Researcher: The target is PRTRC system protein C, a bacterial protein, possibly just one domain of it. Its sequence: MALQVSGLPRKFEIKVGGTITTVDDPNPSLTPENVRDLLAVTYPEITSGSVQGPEMKKDCVLYKITSVVGVKG
The starting binder, a nanobody numbered straight along its chain: QVQLQESGGGTVQPGGSLKLSCSAAPESTGNIAFMGWFRQAPGQEREFVAGILRAKGKLYYADSVKGRFTISRDNAMNAVYLQMNSVKAEDTAVYYCAAITRYIYGGHLSFTNYWGQGTQVTVSS

Backbone model:
Amino acid sequence: MALQVSGLPRKFEIKVGGTITTVDDPNPSLTPENVRDLLAVTYPEITSGSVQGPEMKKDCVLYKITSVVGVKG
Amino acid sequence: QVQLQESGGGTVQPGGSLKLSCSAAPESTGNIAFMGWFRQAPGQEREFVAGILRAKGKLYYADSVKGRFTISRDNAMNAVYLQMNSVKAEDTAVYYCAAITRYIYGGHLSFTNYWGQGTQVTVSS
Repeated sequence: MALQVSGLPRKFEIKVGGTITTVDDPNPSLTPENVRDLLAVTYPEITSGSVQGPEMKKDCVLYKITSVVGVKG
Repeated sequence: QVQLQESGGGTVQPGGSLKLSCSAAPESTGNIAFMGWFRQAPGQEREFVAGILRAKGKLYYADSVKGRFTISRDNAMNAVYLQMNSVKAEDTAVYYCAAITRYIYGGHLSFTNYWGQGTQVTVSS
């Protein structure tokens, strides 16, 4: 039996104060919104922020998380 | 690192109730950001059931268990509990407690997942 998991790893891009940081998926069984809230412990600016995606990339599935107020304020 | 002890599994009739417990040693809990429950039925992938975020105490539930299961914690989040009410045959699975820790080194955020051994819940007439 050949099991082919076709899912690519998820990556989460956060934008805080004009800086873009990419974080590896904390747990693949969590929803992207769960992941946003987990990350908000470290990056409070993204609390309740918008989760955009999924966006298929060559090597991952990308989600983008922004603050409630846009960075171009 | 984090060692989790699960208890409370067993056999329960449809419509019945069961309470699962999961604890971590107090000295190992400082970096736990999230604790919760996942389950895996035979032939299925492991799925999220319910969880609690340490910082704000926010509770999360899979749609399939909302209104029937309740997650709770002790004050220090050394333990989490899953109250399973109105159980159905589809709730039969091995239930795993999980803890997600986070740390920052040199500005890099990292996560580690710790899993319990699993406890069997069987819903049968």
No binding was measured here: the structures and the effects of each change all come from a structure prediction model. The first variant carries R102K and F111I, both in CDR3. How does it compare with the starting design, our first reference?

Modeller: It is predicted to diminish binding strongly, so the reference stays. There, R102 packs against target V41, and F111 against target P26, L38 and L39. With both changes, the model no longer settles on a trustworthy pose. Isoleucine is smaller than phenylalanine and has no ring, which may leave the greasy L38 and L39 poorly covered, but the pair can't be separated.

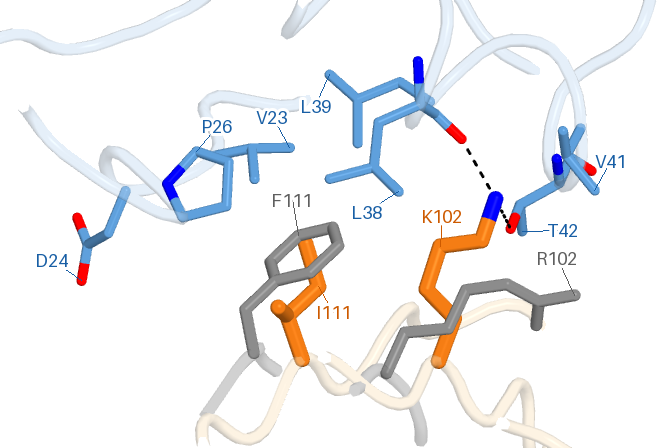
R102K and F111I in close-up, with the old side chains gray, the new ones orange and the target's residues, including P26, L38, L39 and V41, blue. In every panel, a dashed line is a polar contact in that particular model; a bond that most other predictions lack is treated as absent in the text.

Researcher: Next, I100N with L109Y, also in CDR3. What happens?

Modeller: The variant is far inferior by the score, and the reference is kept. I100 lies against target N27 and L38, while L109 covers target T42 and Y43. Neither new side chain can be placed with confidence. Asparagine is polar, so it probably suits L38 less well than isoleucine does. How much L109Y contributes is unknown.

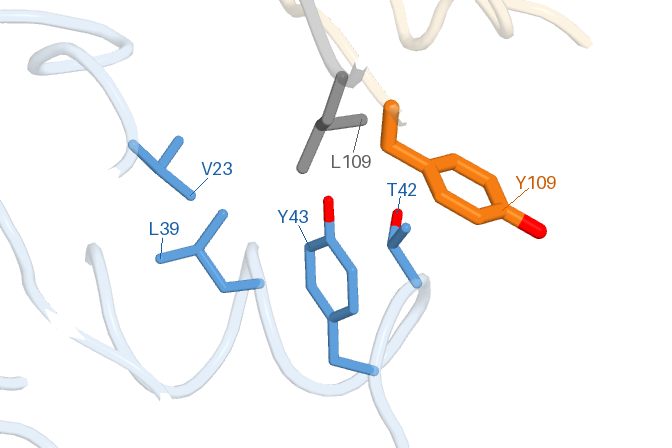
L109Y in close-up, with target V23, L39, T42 and Y43.

Researcher: What about R102P together with F111G?

Modeller: This one underperforms in silico by a wide margin; we keep the reference. The contacts of R102 with target V41 and of F111 with target P26, L38 and L39 have no reliable replacement. Glycine has no side chain to fill the space F111 occupied, a likely part of the problem, though R102P changed at the same time.

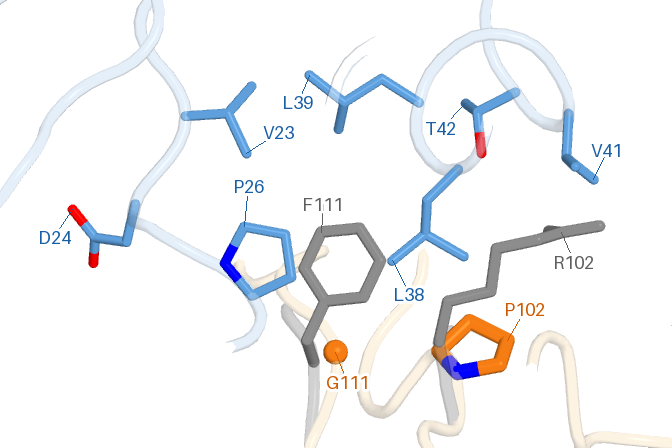
R102P and F111G, the variant laid onto the earlier design's pose, with target P26, L38, L39 and V41 among the residues drawn.

Researcher: And S110T on its own, between L109 and F111?

Modeller: It is predicted to be neutral, so the reference doesn't change. Neither serine nor threonine makes a lasting contact with the target here. The two are also chemically close, both small and carrying a hydroxyl, which fits the flat result.

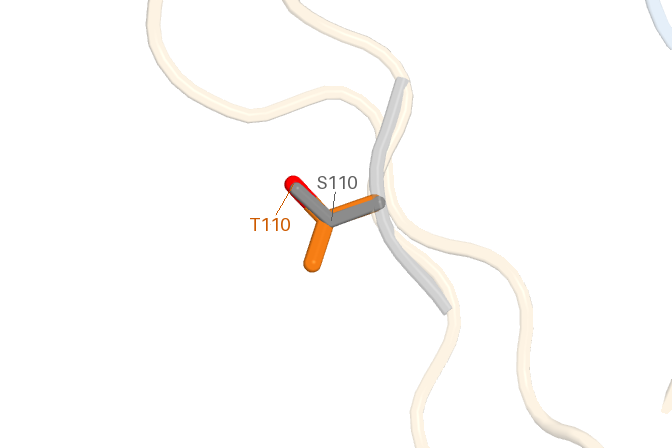
S110T in close-up, with no target residue near enough to be drawn.

Researcher: Now T101V and R102P, neighbours in CDR3.

Modeller: The variant outperforms the reference in silico and replaces it. The contacts don't show why. T101 had no steady contact, and V101 has none either. P102 gives up the packing of R102 on target V41, and A55 in CDR2 loses its own contact with V41. So the gain is predicted despite fewer contacts, and it belongs to the pair. It does suggest that R102's contact is dispensable.

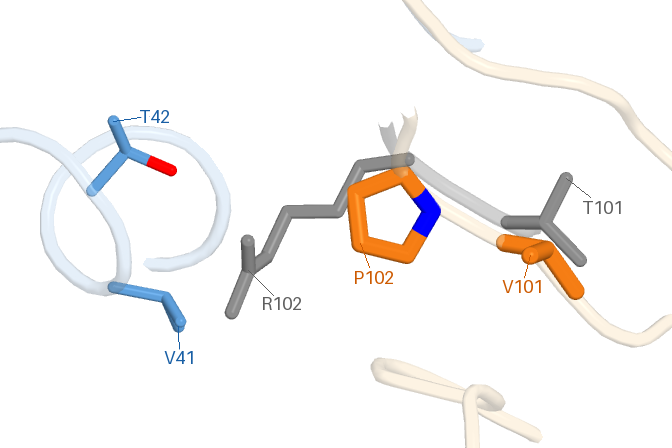
T101V and R102P in close-up, with target V41 and T42.

Researcher: On that new reference, L53M in CDR2 plus N113H in CDR3?

Modeller: Strongly deleterious, by prediction, and not carried forward. L53 packs on target D37 and L38. N113 packs on target N27, hydrogen-bonds to it, and also hydrogen-bonds to the backbone of target P26. The model finds no dependable placement for M53 or H113. Histidine is bulkier than asparagine and may not fit the same polar spot, but either change could be to blame.

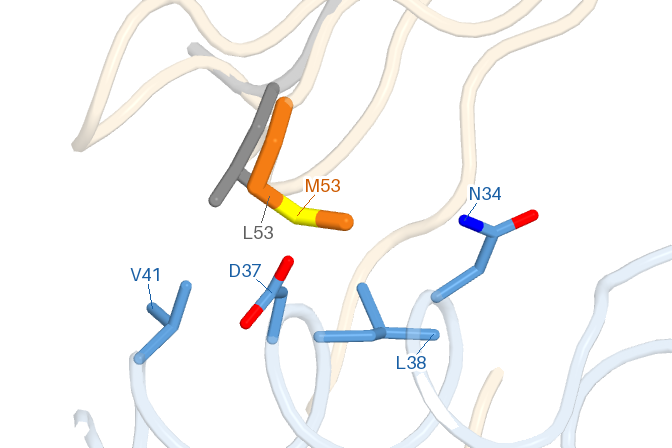
L53M in close-up, with target N34, D37, L38 and V41.

Researcher: Y60G in CDR2 with F111R in CDR3?

Modeller: The modelled interface deteriorates badly, and the reference holds. Y60 packs on target N34 and D37 and hydrogen-bonds to D37; glycine has no side chain to do either. F111R puts a positive charge where a ring had met target P26, L38 and L39, an unlikely match for greasy leucines. No reliable pose remains, and the two losses can't be told apart.

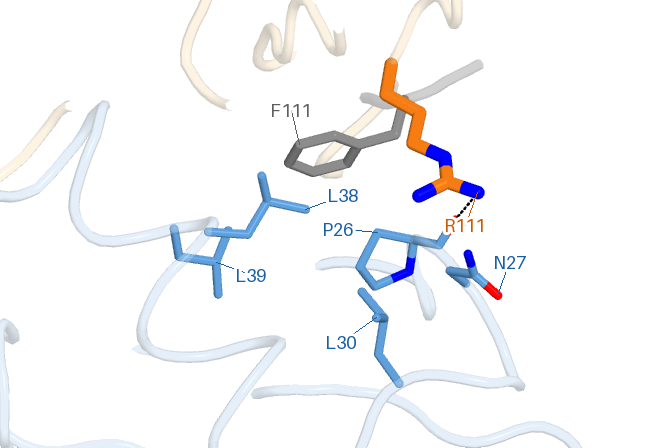
F111R in close-up, with target P26, N27, L30, L38 and L39.

Researcher: N113F alone?

Modeller: It is predicted to be deleterious, and we stay with the reference. F113 still packs on target P26 and N27, but the hydrogen bonds N113 made to N27 and to the P26 backbone are gone. Contacts shift elsewhere too: F48 gains target S29, while F34 loses L30 and I100 loses N27. The likeliest reason is that phenylalanine's side chain can't replace those hydrogen bonds.

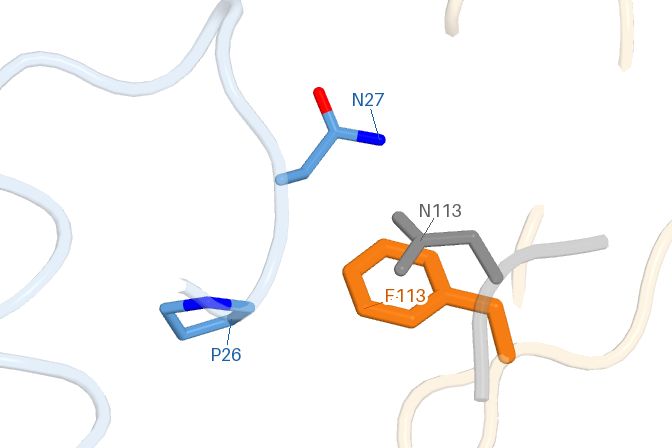
N113F in close-up, with target P26 and N27.

Researcher: L53R, again a single change?

Modeller: Inferior by the score, so it is dropped. R53 does find partners: its side chain hydrogen-bonds to the backbone of target D37 and packs on target V41. What it loses is L53's packing on L38. A charged side chain is probably a poorer match than leucine for this largely greasy surface, even with an acid nearby.

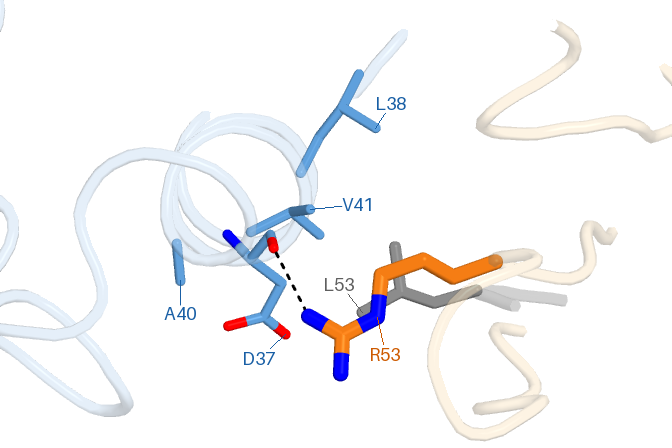
L53R in close-up, with target D37, L38, A40 and V41.

Researcher: A33G in CDR1 with L53A in CDR2?

Modeller: The variant underperforms in silico, and the reference remains. A53 only grazes target D37 and no longer reaches L38. G33, like A33, makes only slight contact, now with L38 and V41. F34 picks up L38, and L109 and F111 pick up target V23, yet the prediction still falls. Alanine is probably too small to do leucine's work at 53, though A33G may contribute.

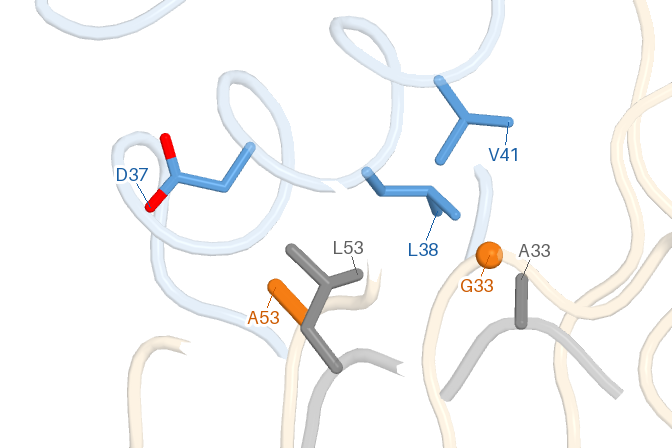
A33G and L53A in close-up, with target D37, L38 and V41.

Researcher: F111V, with nothing else altered?

Modeller: Binding is predicted to diminish strongly, and the change is not kept. F111 packs on target P26, L38 and L39; with V111 the model has no pose to rely on. This time a single change is responsible. Valine is greasy but much smaller and has no ring, so greasiness alone is apparently not enough here.

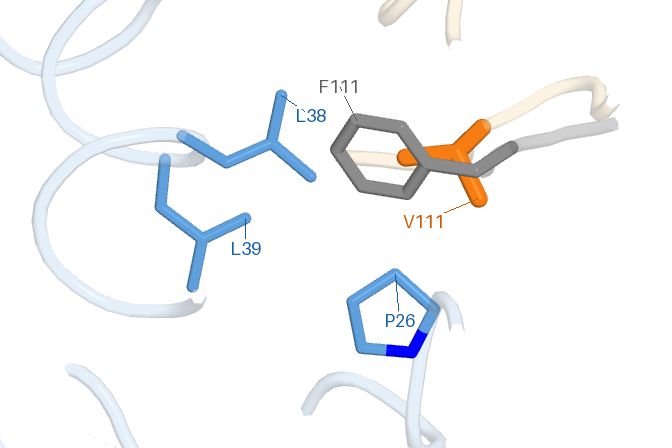
F111V in close-up, with target P26, L38 and L39.

Researcher: A33L in CDR1?

Modeller: The modelled interface improves, and this variant becomes the reference. A33 only brushed target L38, whereas L33 packs on both L38 and V41. F34 gains L38 as well, though F111 gives up its contact with that residue. K58 also no longer sits close to the like-charged target R36. The simplest reading is that a larger greasy side chain covers greasy target residues that alanine couldn't.

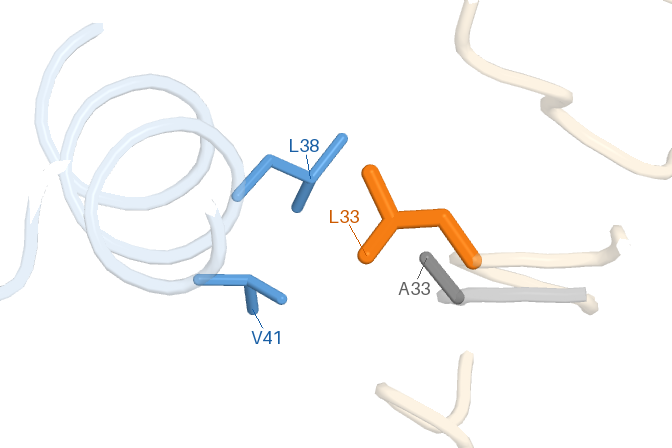
A33L in close-up, with target L38 and V41.

Researcher: From there, Y60V in CDR2 and S110G in CDR3?

Modeller: Far inferior by the score; the reference stands. Y60's hydrogen bond to target D37 and its packing there both vanish, and V60 merely grazes target N34. S110 loses only a glancing touch on target D24. L53 gains D37 and F111 regains L38, but L109 loses T42. Valine's side chain can't hydrogen-bond, a plausible main cause, though the changes came together.

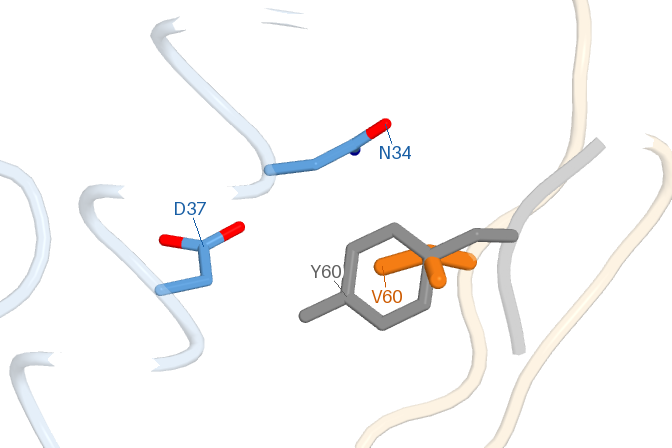
Y60V in close-up, with target N34 and D37.

Researcher: F111S with N113H, both in CDR3?

Modeller: Predicted to be highly deleterious, so it goes no further. F111 was packing on target P26 and L39, and N113 was holding N27 and the P26 backbone by hydrogen bonds. No believable pose survives. Serine is small and polar, a weak substitute for a ring against P26 and L39, but H113 may share the blame.

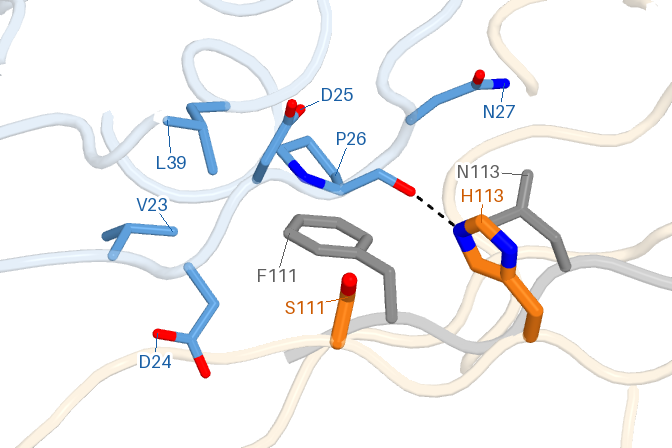
F111S and N113H in close-up, with target P26, N27 and L39 among the residues drawn.

Researcher: N31S in CDR1 with G57D in CDR2?

Modeller: The pair is predicted to boost binding and is carried forward. Neither position has a steady contact with the target, before or after. The one recorded shift is that L53 now packs on target D37, which hardly explains the gain. Neither change can be credited separately.

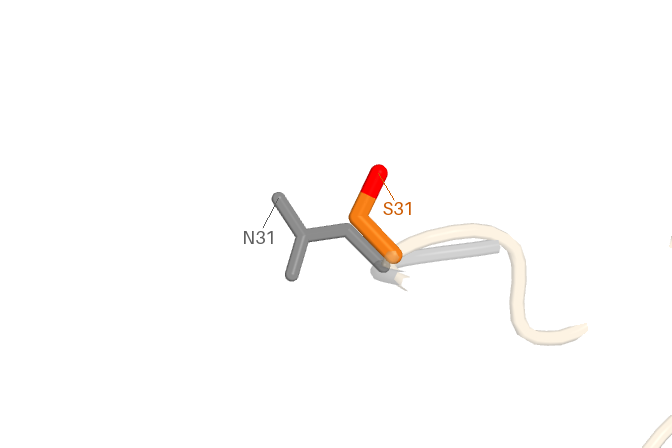
N31S in close-up, with no target residue near enough to be drawn.

Researcher: L33G in CDR1 and F111W in CDR3?

Modeller: It is predicted to diminish binding strongly, leaving the reference in place. G33 barely meets target L38 and loses V41. W111 packs on P26, L38 and L39 and hydrogen-bonds to the backbone of target D24, so it gains contacts. Meanwhile F38 loses L30, R46 its backbone hydrogen bond to S29, and S110 its hydrogen bond to D24. Losing leucine's greasy bulk at 33 probably hurts, but tryptophan's larger size could too.

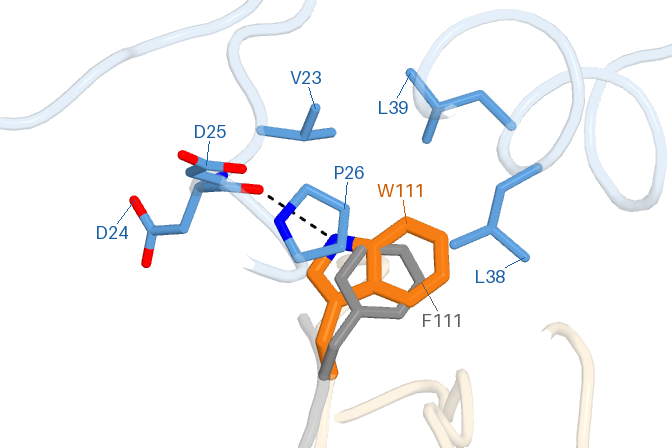
F111W in close-up, with target D24, P26, L38 and L39 among the residues drawn.

Researcher: Which design finishes on top?

Modeller: The one with A33L, T101V, R102P, N31S and G57D. It is predicted to be far better than the starting design, with a confidently modelled interface.
Final sequence: QVQLQESGGGTVQPGGSLKLSCSAAPESTGSILFMGWFRQAPGQEREFVAGILRAKDKLYYADSVKGRFTISRDNAMNAVYLQMNSVKAEDTAVYYCAAIVPYIYGGHLSFTNYWGQGTQVTVSS

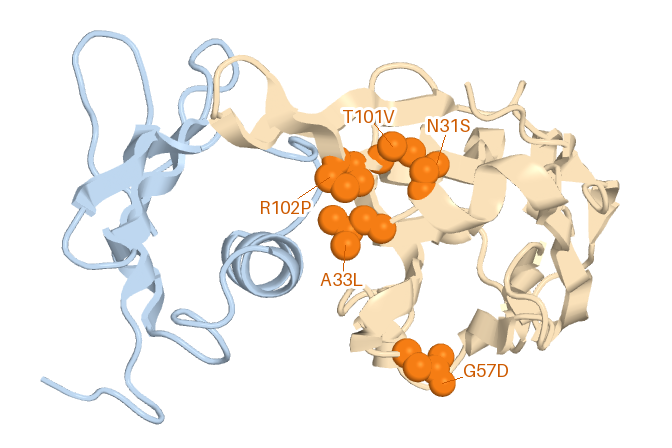
The whole final complex, target pale blue and binder pale orange, with the side chains that differ from the start as orange spheres.

Researcher: So what does this target want from a binder?

Modeller: The predictions favor greasy side chains over target L38, L39 and V41, with polar groups at the edges. Position 111 wants phenylalanine: valine alone fails, and every other replacement fails in company. Position 53 favors leucine over arginine, and probably over alanine and methionine. Position 33 rewards leucine over alanine. At 60, keep tyrosine for target D37; glycine and valine both fail, though never alone. At 113, keep asparagine for N27 and the P26 backbone; phenylalanine loses those hydrogen bonds, and histidine appears only in failed pairs. I100 and L109 are best left alone, on the thinner evidence of one joint variant. Avoid shrinking the greasy contacts or putting charge among them. Finally, positions 31, 57, 101 and 102 show that predicted gains can come without new direct contacts, for reasons these models leave open.